The target is an anti-sigma factor antagonist from the Bacteroidota/Chlorobiota group: MMKHSGIKVFRIHNPRATSTIAPEFRTLLIDEINLHPNETIAIDFSKVDYIDSSFIGSLVAAYKEAMPKNVKIKLFGTQERVESTFESTKLYTLFEIYKNFTQLKSKLEE

The starting binder is a nanobody, numbered sequentially along its chain: EVQLVESGGGVVQPGGSLRLSCAASGSISGIYPRAWYRQAPGKQRELVALITPDGRIKSADSVKGRFTISRVNAKDTVYLQMNSLRPEDTALYYCYMLKVFDDDFDEYWGQGTLVTVSS

Folding the sequences together gives this model.
């Protein structure tokens, strides 16, 4: 884990972020939100080439849990297909999305 | 159910100003992302400015320094102050809300208010 003001990096291992992994991902992410209030969680999408509505639902549930605990959820490494999904659903209004972790870090230090 | 109603559009000379407003009504039980989009003739709808529930603002590069989004939560209303208007700002302006609940969300759009900047 990188030491940048409490940033926890969550890596998504499966190239397809779908209903198959969504429940476990939701549980793990919400647990981290509750354990680390007032911190930033960065989600690594660099290995993900597809995302469906079940996984999007997990992200929305995590956003809702994070709000009262002042936890910031940021995304990075999104590939073109996943970026198109975030654009069409307008989820960029909920989440800051970065090209890579270096870009994400530079915005935090500013 | 949520309804968004825009107002404040009109015809203005280049360099002029307009203030758009968007009132939300209906089942609103929280503070949600709000945004303004615009669509010029023959172009795709584009984000103009957004304001998040925690107050973060993002604007398109083409309007930075000229347009300002703001919100008054007690009135469930967002505004777009448009200064130094140019002919290329001519478009139908839509307000937008992303209402978040549990593990889902709904999108709400206004009907659009026309802004014409004519020389």
């Amino acid at each position: 884990m990188m030491k940048h003001s409490g940033i926890k990096v969550f890596r998504i291992h499966n190239p397809r972020a779908t209903s198959t992994i969504a429940p476990e991902f939701r549980t793990l992410l919400i647990d981290e939100i509750n354990l680390h209030p007032n911190e930033t969680i960065a989600i690594d999408f660099s290995k993900v080439d597809y995302i469906d509505s079940s996984f999007i639902g997990s992200l929305v549930a995590a956003y809702k849990e994070a709000m009262p605990k002042n936890v910031k959820i940021k995304l990075f490494g999104t590939q073109e297909r996943v970026e198109s999904t975030f654009e069409s659903t307008k989820l960029y209004t909920l989440f800051e999305i970065y090209k890579n972790f270096t870009q994400l870090k530079s915005k935090l230090e500013e | 159910e949520v309804q968004l109603v825009e107002s404040g559009g009109g015809v203005v000379q280049p360099g002029g100003s307009l203030r758009l407003s968007c009132a939300a009504s209906g089942s609103i039980s929280g503070i949600y992302p709000r945004a303004w989009y615009r669509q010029a003739p023959g172009k795709q709808r584009e984000l103009v400015a957004l304001i998040t529930p925690d107050g973060r603002i993002k604007s398109a590069d083409s309007v930075k320094g000229r347009f300002t989004i703001s919100r008054v939560n007690a009135k469930d209303t967002v505004y777009l102050q448009m200064n130094s208007l140019r002919p290329e700002d001519t478009a139908l302006y839509y307000c937008y809300m992303l209402k978040v609940f549990d593990d889902d969300f709904d999108e709400y759009w206004g009907q659009g208010t026309l802004v014409t900047v004519s020389s």

The site is mostly helical, with the target's nonpolar Val60, Tyr63, Met67, Leu91 and Leu94 accompanied by its charged Arg26, Lys64, Lys72, Lys90 and Glu96. All structures and outcomes here are computed, with no assay behind them. Each mutant is made from, and compared with, the best design so far.

Upon Phe101→Gly in CDR3, the complex is predicted to form far less readily. Phe101 only grazes the target's Val60 and Lys64, yet the mutant has no reliable pose. Glycine may loosen the loop too much in this background.

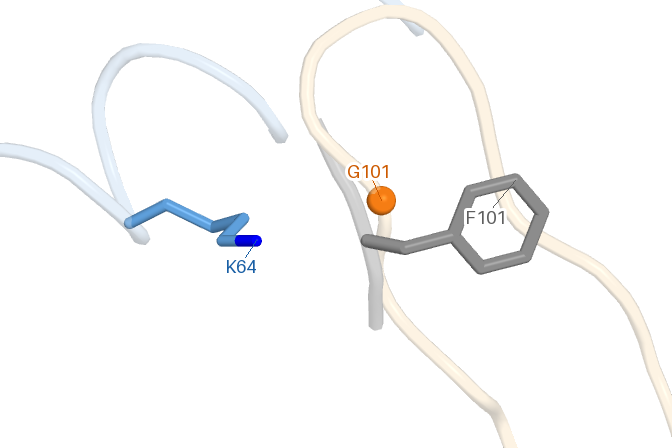
Phe101→Gly near the target's Lys64, with the old side chain gray, the new one orange and target residues blue. Throughout, dashed lines are the polar contacts of just the one model drawn; a bond that most other predictions lack is treated as absent in the text.

Per the model, Ile57→Leu/Tyr96→Met probably boosts affinity. Position 57, in CDR2, makes no lasting contact either way. In CDR3, methionine touches the target's Lys90 more lightly than tyrosine did, while the binder's Glu107 gains contact with that lysine. Neither swap can be credited alone, and both are carried forward.

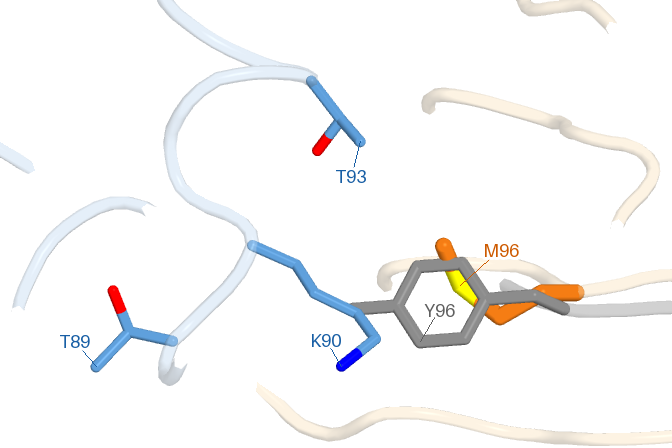
Tyr96→Met beside the target's Thr89, Lys90 and Thr93.

The Leu98→Phe/Phe105→Tyr mutant's predicted affinity decreases sharply. These CDR3 residues had rested on the target's Leu94 and on its Val60, Thr89 and Leu91, respectively. Both swaps add bulk against a largely nonpolar surface, and no dependable pose emerges.

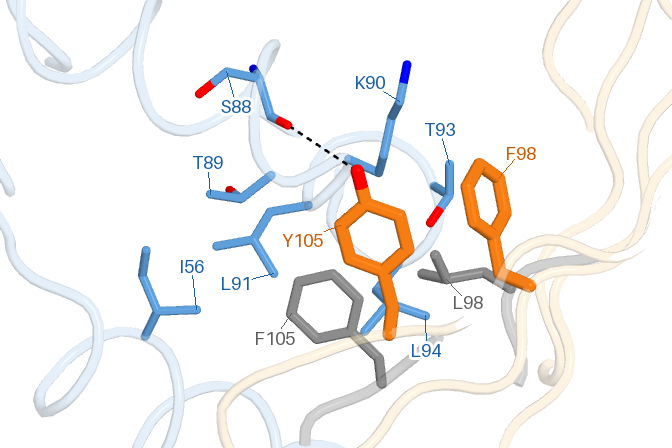
Leu98→Phe/Phe105→Tyr among target residues including Ile56, Thr89, Leu91 and Leu94.

Modeled binding with Leu98→Phe alone worsens greatly. The pose again becomes uncertain, suggesting that this framework of loops cannot seat a rigid ring where leucine met the target's Leu94.

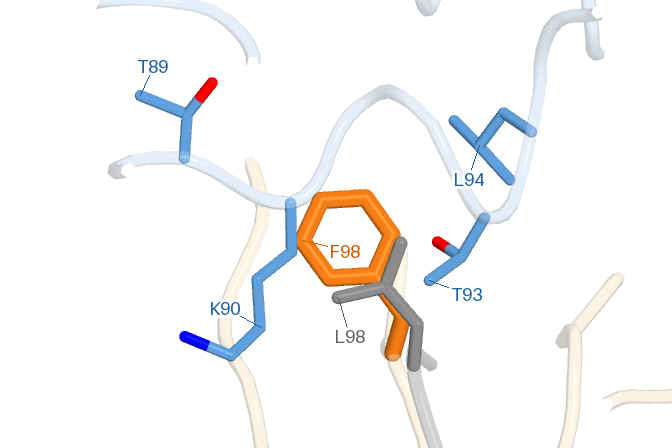
Leu98→Phe near the target's Lys90, Thr93 and Leu94.

The next mutant, Asp103→Asn/Asp104→Gly/Glu107→Ala, appears in the model to impair binding. It strips three negative charges from CDR3, removing the salt bridges from Asp103 to the target's Arg26 and from Glu107 to its Lys90. New contacts with the target's Lys64 apparently do not compensate.

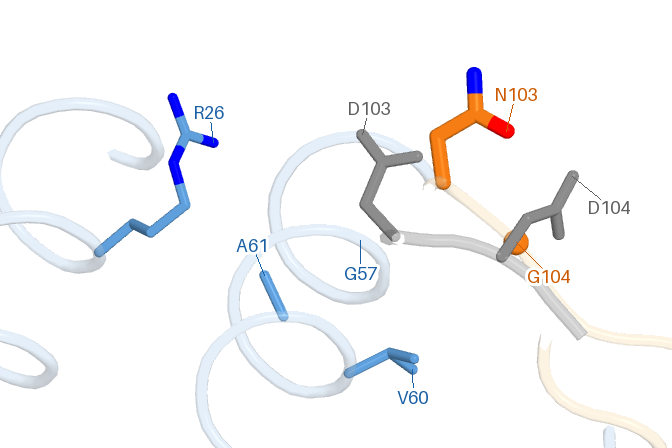
Asp103→Asn/Asp104→Gly near the target's Arg26, Gly57 and Val60.

Upon Met96→Leu, the computed complex forms much less readily. Methionine only brushes the target's Lys90 and Thr93, so lost contacts hardly explain why leucine leaves no credible pose.

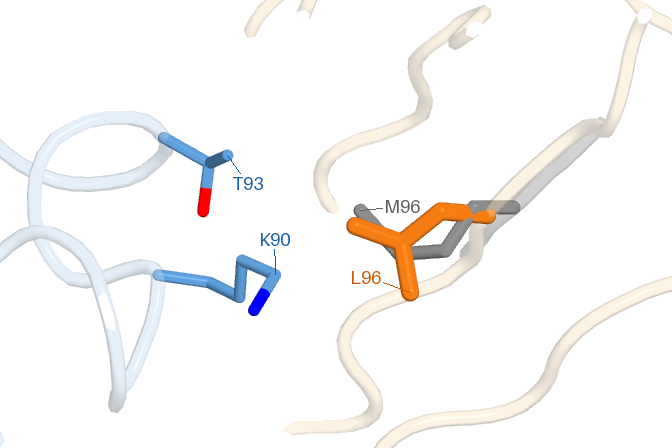
Met96→Leu beside the target's Lys90 and Thr93.

Per the model, Pro53→Gly/Leu98→Phe probably raises affinity. Gly53, in CDR2, gives up proline's packing on the target's Met67, but Phe98 now reaches the target's Lys90 and Thr93 as well as Leu94. Since Leu98→Phe alone was unfavorable in the same design, glycine makes the difference, perhaps by letting the binder settle around the ring. This becomes the best design so far.

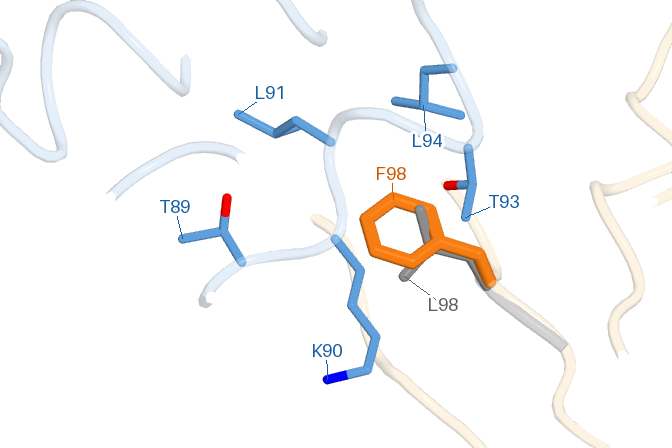
Leu98→Phe among the target's Lys90, Leu91, Thr93 and Leu94.

The Arg56→Phe/Asp103→Ser/Glu107→Leu mutant's computed affinity falls steeply. The new side chains still touch the target's Glu96, Gly57 and Lys90, but the salt bridges to its Glu96, Arg26 and Lys90 vanish. Packing seems a poor substitute for complementary charge.

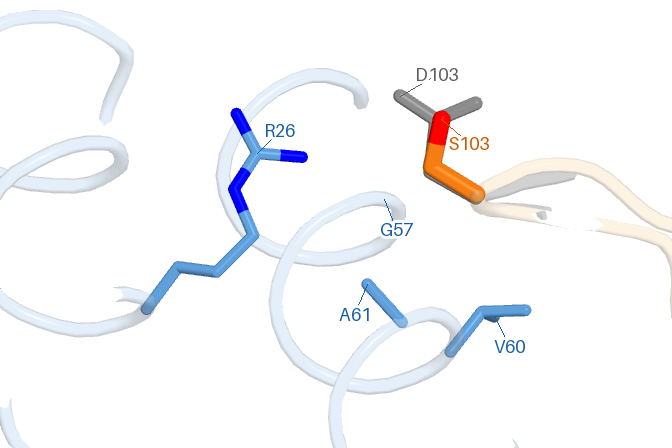
Asp103→Ser near the target's Arg26, Gly57 and Val60.

Predicted binding with Met96→Tyr/Phe105→Tyr worsens. Tyr96 lies against the target's Lys90, but Tyr105 only skims the Val60 and Thr89 that phenylalanine packed against. Its hydroxyl may suit that patch poorly, though the two swaps are not separated here.

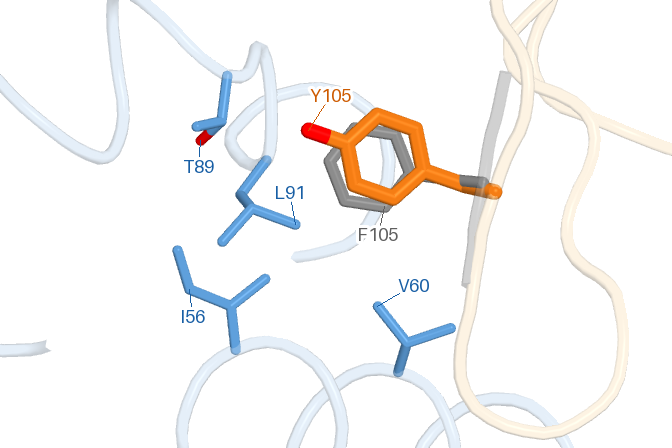
Phe105→Tyr near the target's Ile56, Val60, Thr89 and Leu91.

Phe101→Gly, modeled again in the current design, appears to impair binding. Both residues make only glancing contact with the target's Val60 and Lys64, so the contacts do not account for the loss.

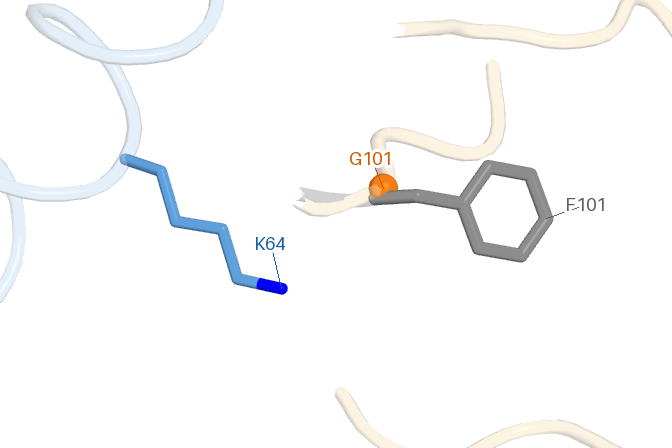
Phe101→Gly beside the target's Lys64.

Upon Tyr32→Asn/Thr52→Gly/Phe101→Gly, the complex is predicted to form more readily. None of these positions gains a contact itself. Instead, the binder's Ile31, in CDR1, now packs against the target's Tyr63 and Met67 and forms a backbone hydrogen bond with Tyr63, although the binder's Arg56 loses its salt bridge to the target's Glu96. Because Phe101→Gly alone was unfavorable, the gain depends on one or both of the other swaps, which may let CDR1 approach more closely. All three are kept.

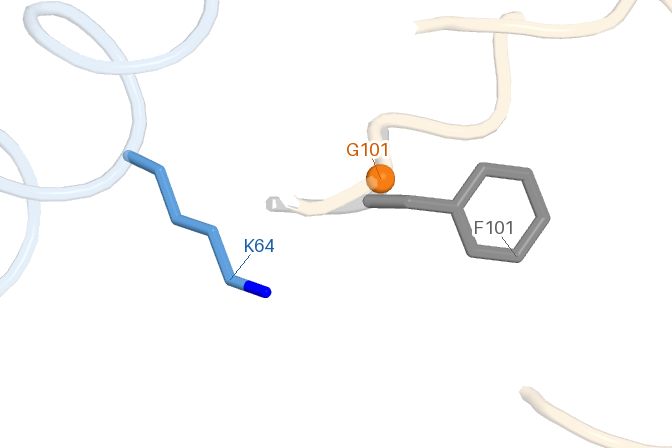
Phe101→Gly, from the triple mutant, near the target's Lys64.

Per the model, Gly53→Asn/Gly101→Asp/Asp104→Leu probably lowers affinity severely. All three original residues sit at the fringe of contact, yet no convincing pose remains. Replacing the glycines may restrict the loops, but no single swap can be blamed.

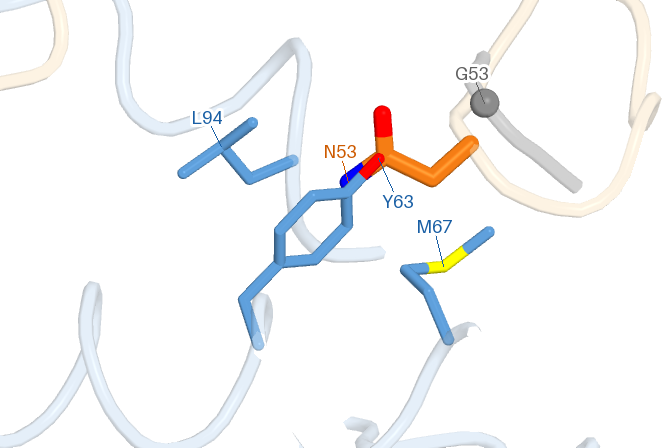
Gly53→Asn, overlaid on the earlier design's pose, near the target's Tyr63, Met67 and Leu94.

The Gly53→Ser mutant's expected affinity decreases drastically. Glycine lies just within reach of the target's Tyr63 and Met67, and even serine leaves the pose unresolved. This design may need the space or backbone freedom that glycine provides.

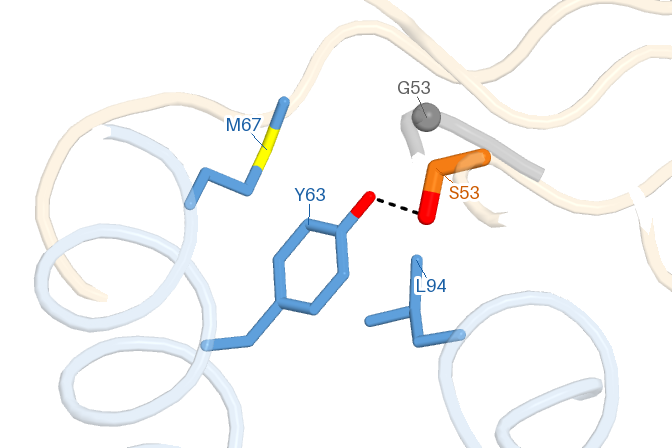
Gly53→Ser near the target's Tyr63, Met67 and Leu94.

Computed binding with Gly53→Asp/Gly101→Leu worsens. Leu101 gains a backbone hydrogen bond with the target's Lys64, but the target's Tyr63 loses its hydrogen bond with the binder's Ile31 and its packing with Val100. This too fits a preference for glycine at 53, without isolating it.

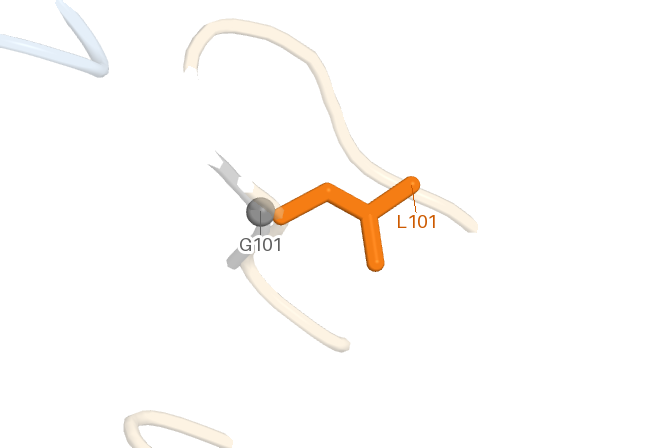
Gly101→Leu, with no target residue close enough to be drawn.

Modeled next is Arg56→Lys/Val100→Leu/Glu107→His, which appears to impair binding markedly. Lys56 pairs with the target's Glu96, but lacks arginine's hydrogen bonds to the backbone of the target's Tyr92 and Thr93 and approaches its like-charged Lys74. His107 trades the salt bridge with the target's Lys90 for a hydrogen bond to its Thr89 backbone. Leu100 adds packing on the target's Lys64, apparently too little to offset these losses.

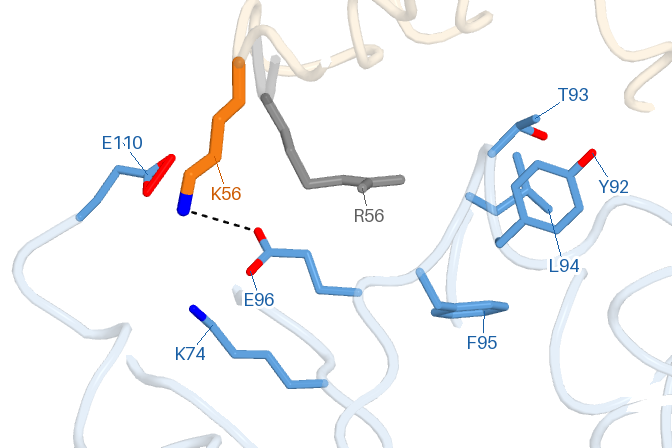
Arg56→Lys among target residues including Lys74, Tyr92, Thr93 and Glu96.

Upon Met96→Tyr alone, the modeled complex forms more readily. The restored ring packs against the target's Lys90, which methionine only grazed, plausibly using the lysine's aliphatic stem. The binder's Val100 also exchanges contact with the target's Leu94 for Lys64. The swap is kept, and it hints that Tyr105 caused the earlier pair's loss, although the background has since changed.

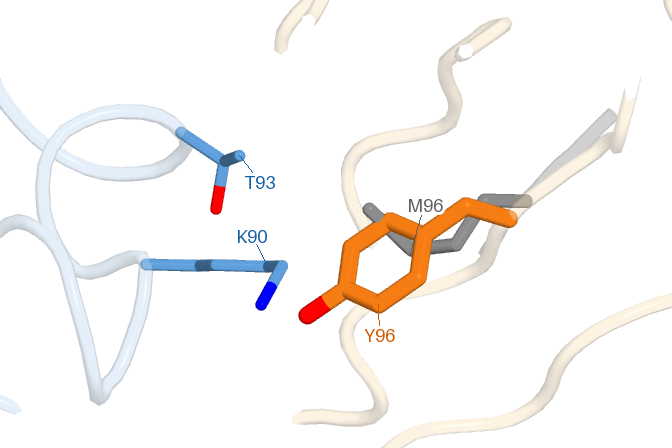
Met96→Tyr beside the target's Lys90 and Thr93.

This last mutant is the best overall, with a confidently modeled interface and predicted binding far better than the start. It carries Tyr32→Asn/Thr52→Gly/Pro53→Gly/Ile57→Leu/Leu98→Phe/Phe101→Gly: EVQLVESGGGVVQPGGSLRLSCAASGSISGINPRAWYRQAPGKQRELVALIGGDGRLKSADSVKGRFTISRVNAKDTVYLQMNSLRPEDTALYYCYMFKVGDDDFDEYWGQGTLVTVSS

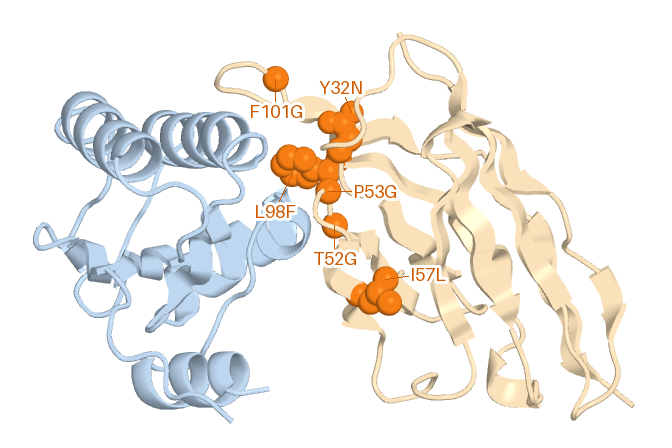
The final complex, with the target pale blue, the binder pale orange and side chains that differ from the start as orange spheres.

For this target, the predictions favor a binder that surrounds the target's Lys90 with aromatic side chains, here Tyr37, Tyr96, Phe98 and Trp109, and meets its charge with Glu107. Acidic residues at binder positions 54, 102 and 103 pair with the target's Lys72, Lys64 and Arg26, while Arg56 hydrogen-bonds to the target's backbone at Tyr92 and Thr93. Nonpolar side chains cover the remainder: Ile31 and Val100 on the target's Tyr63, Pro33 and Phe98 on its Leu94, and Phe105 on its Thr89.

The predictions disfavor neutralizing the acids at 103 and 107, leucine at 96 and, less certainly, tyrosine at 105 or replacing Arg56. They also make some choices conditional. Phe98 is favored only alongside Gly53, which is then best left as glycine, and Gly101 only in the company of Asn32 and Gly52.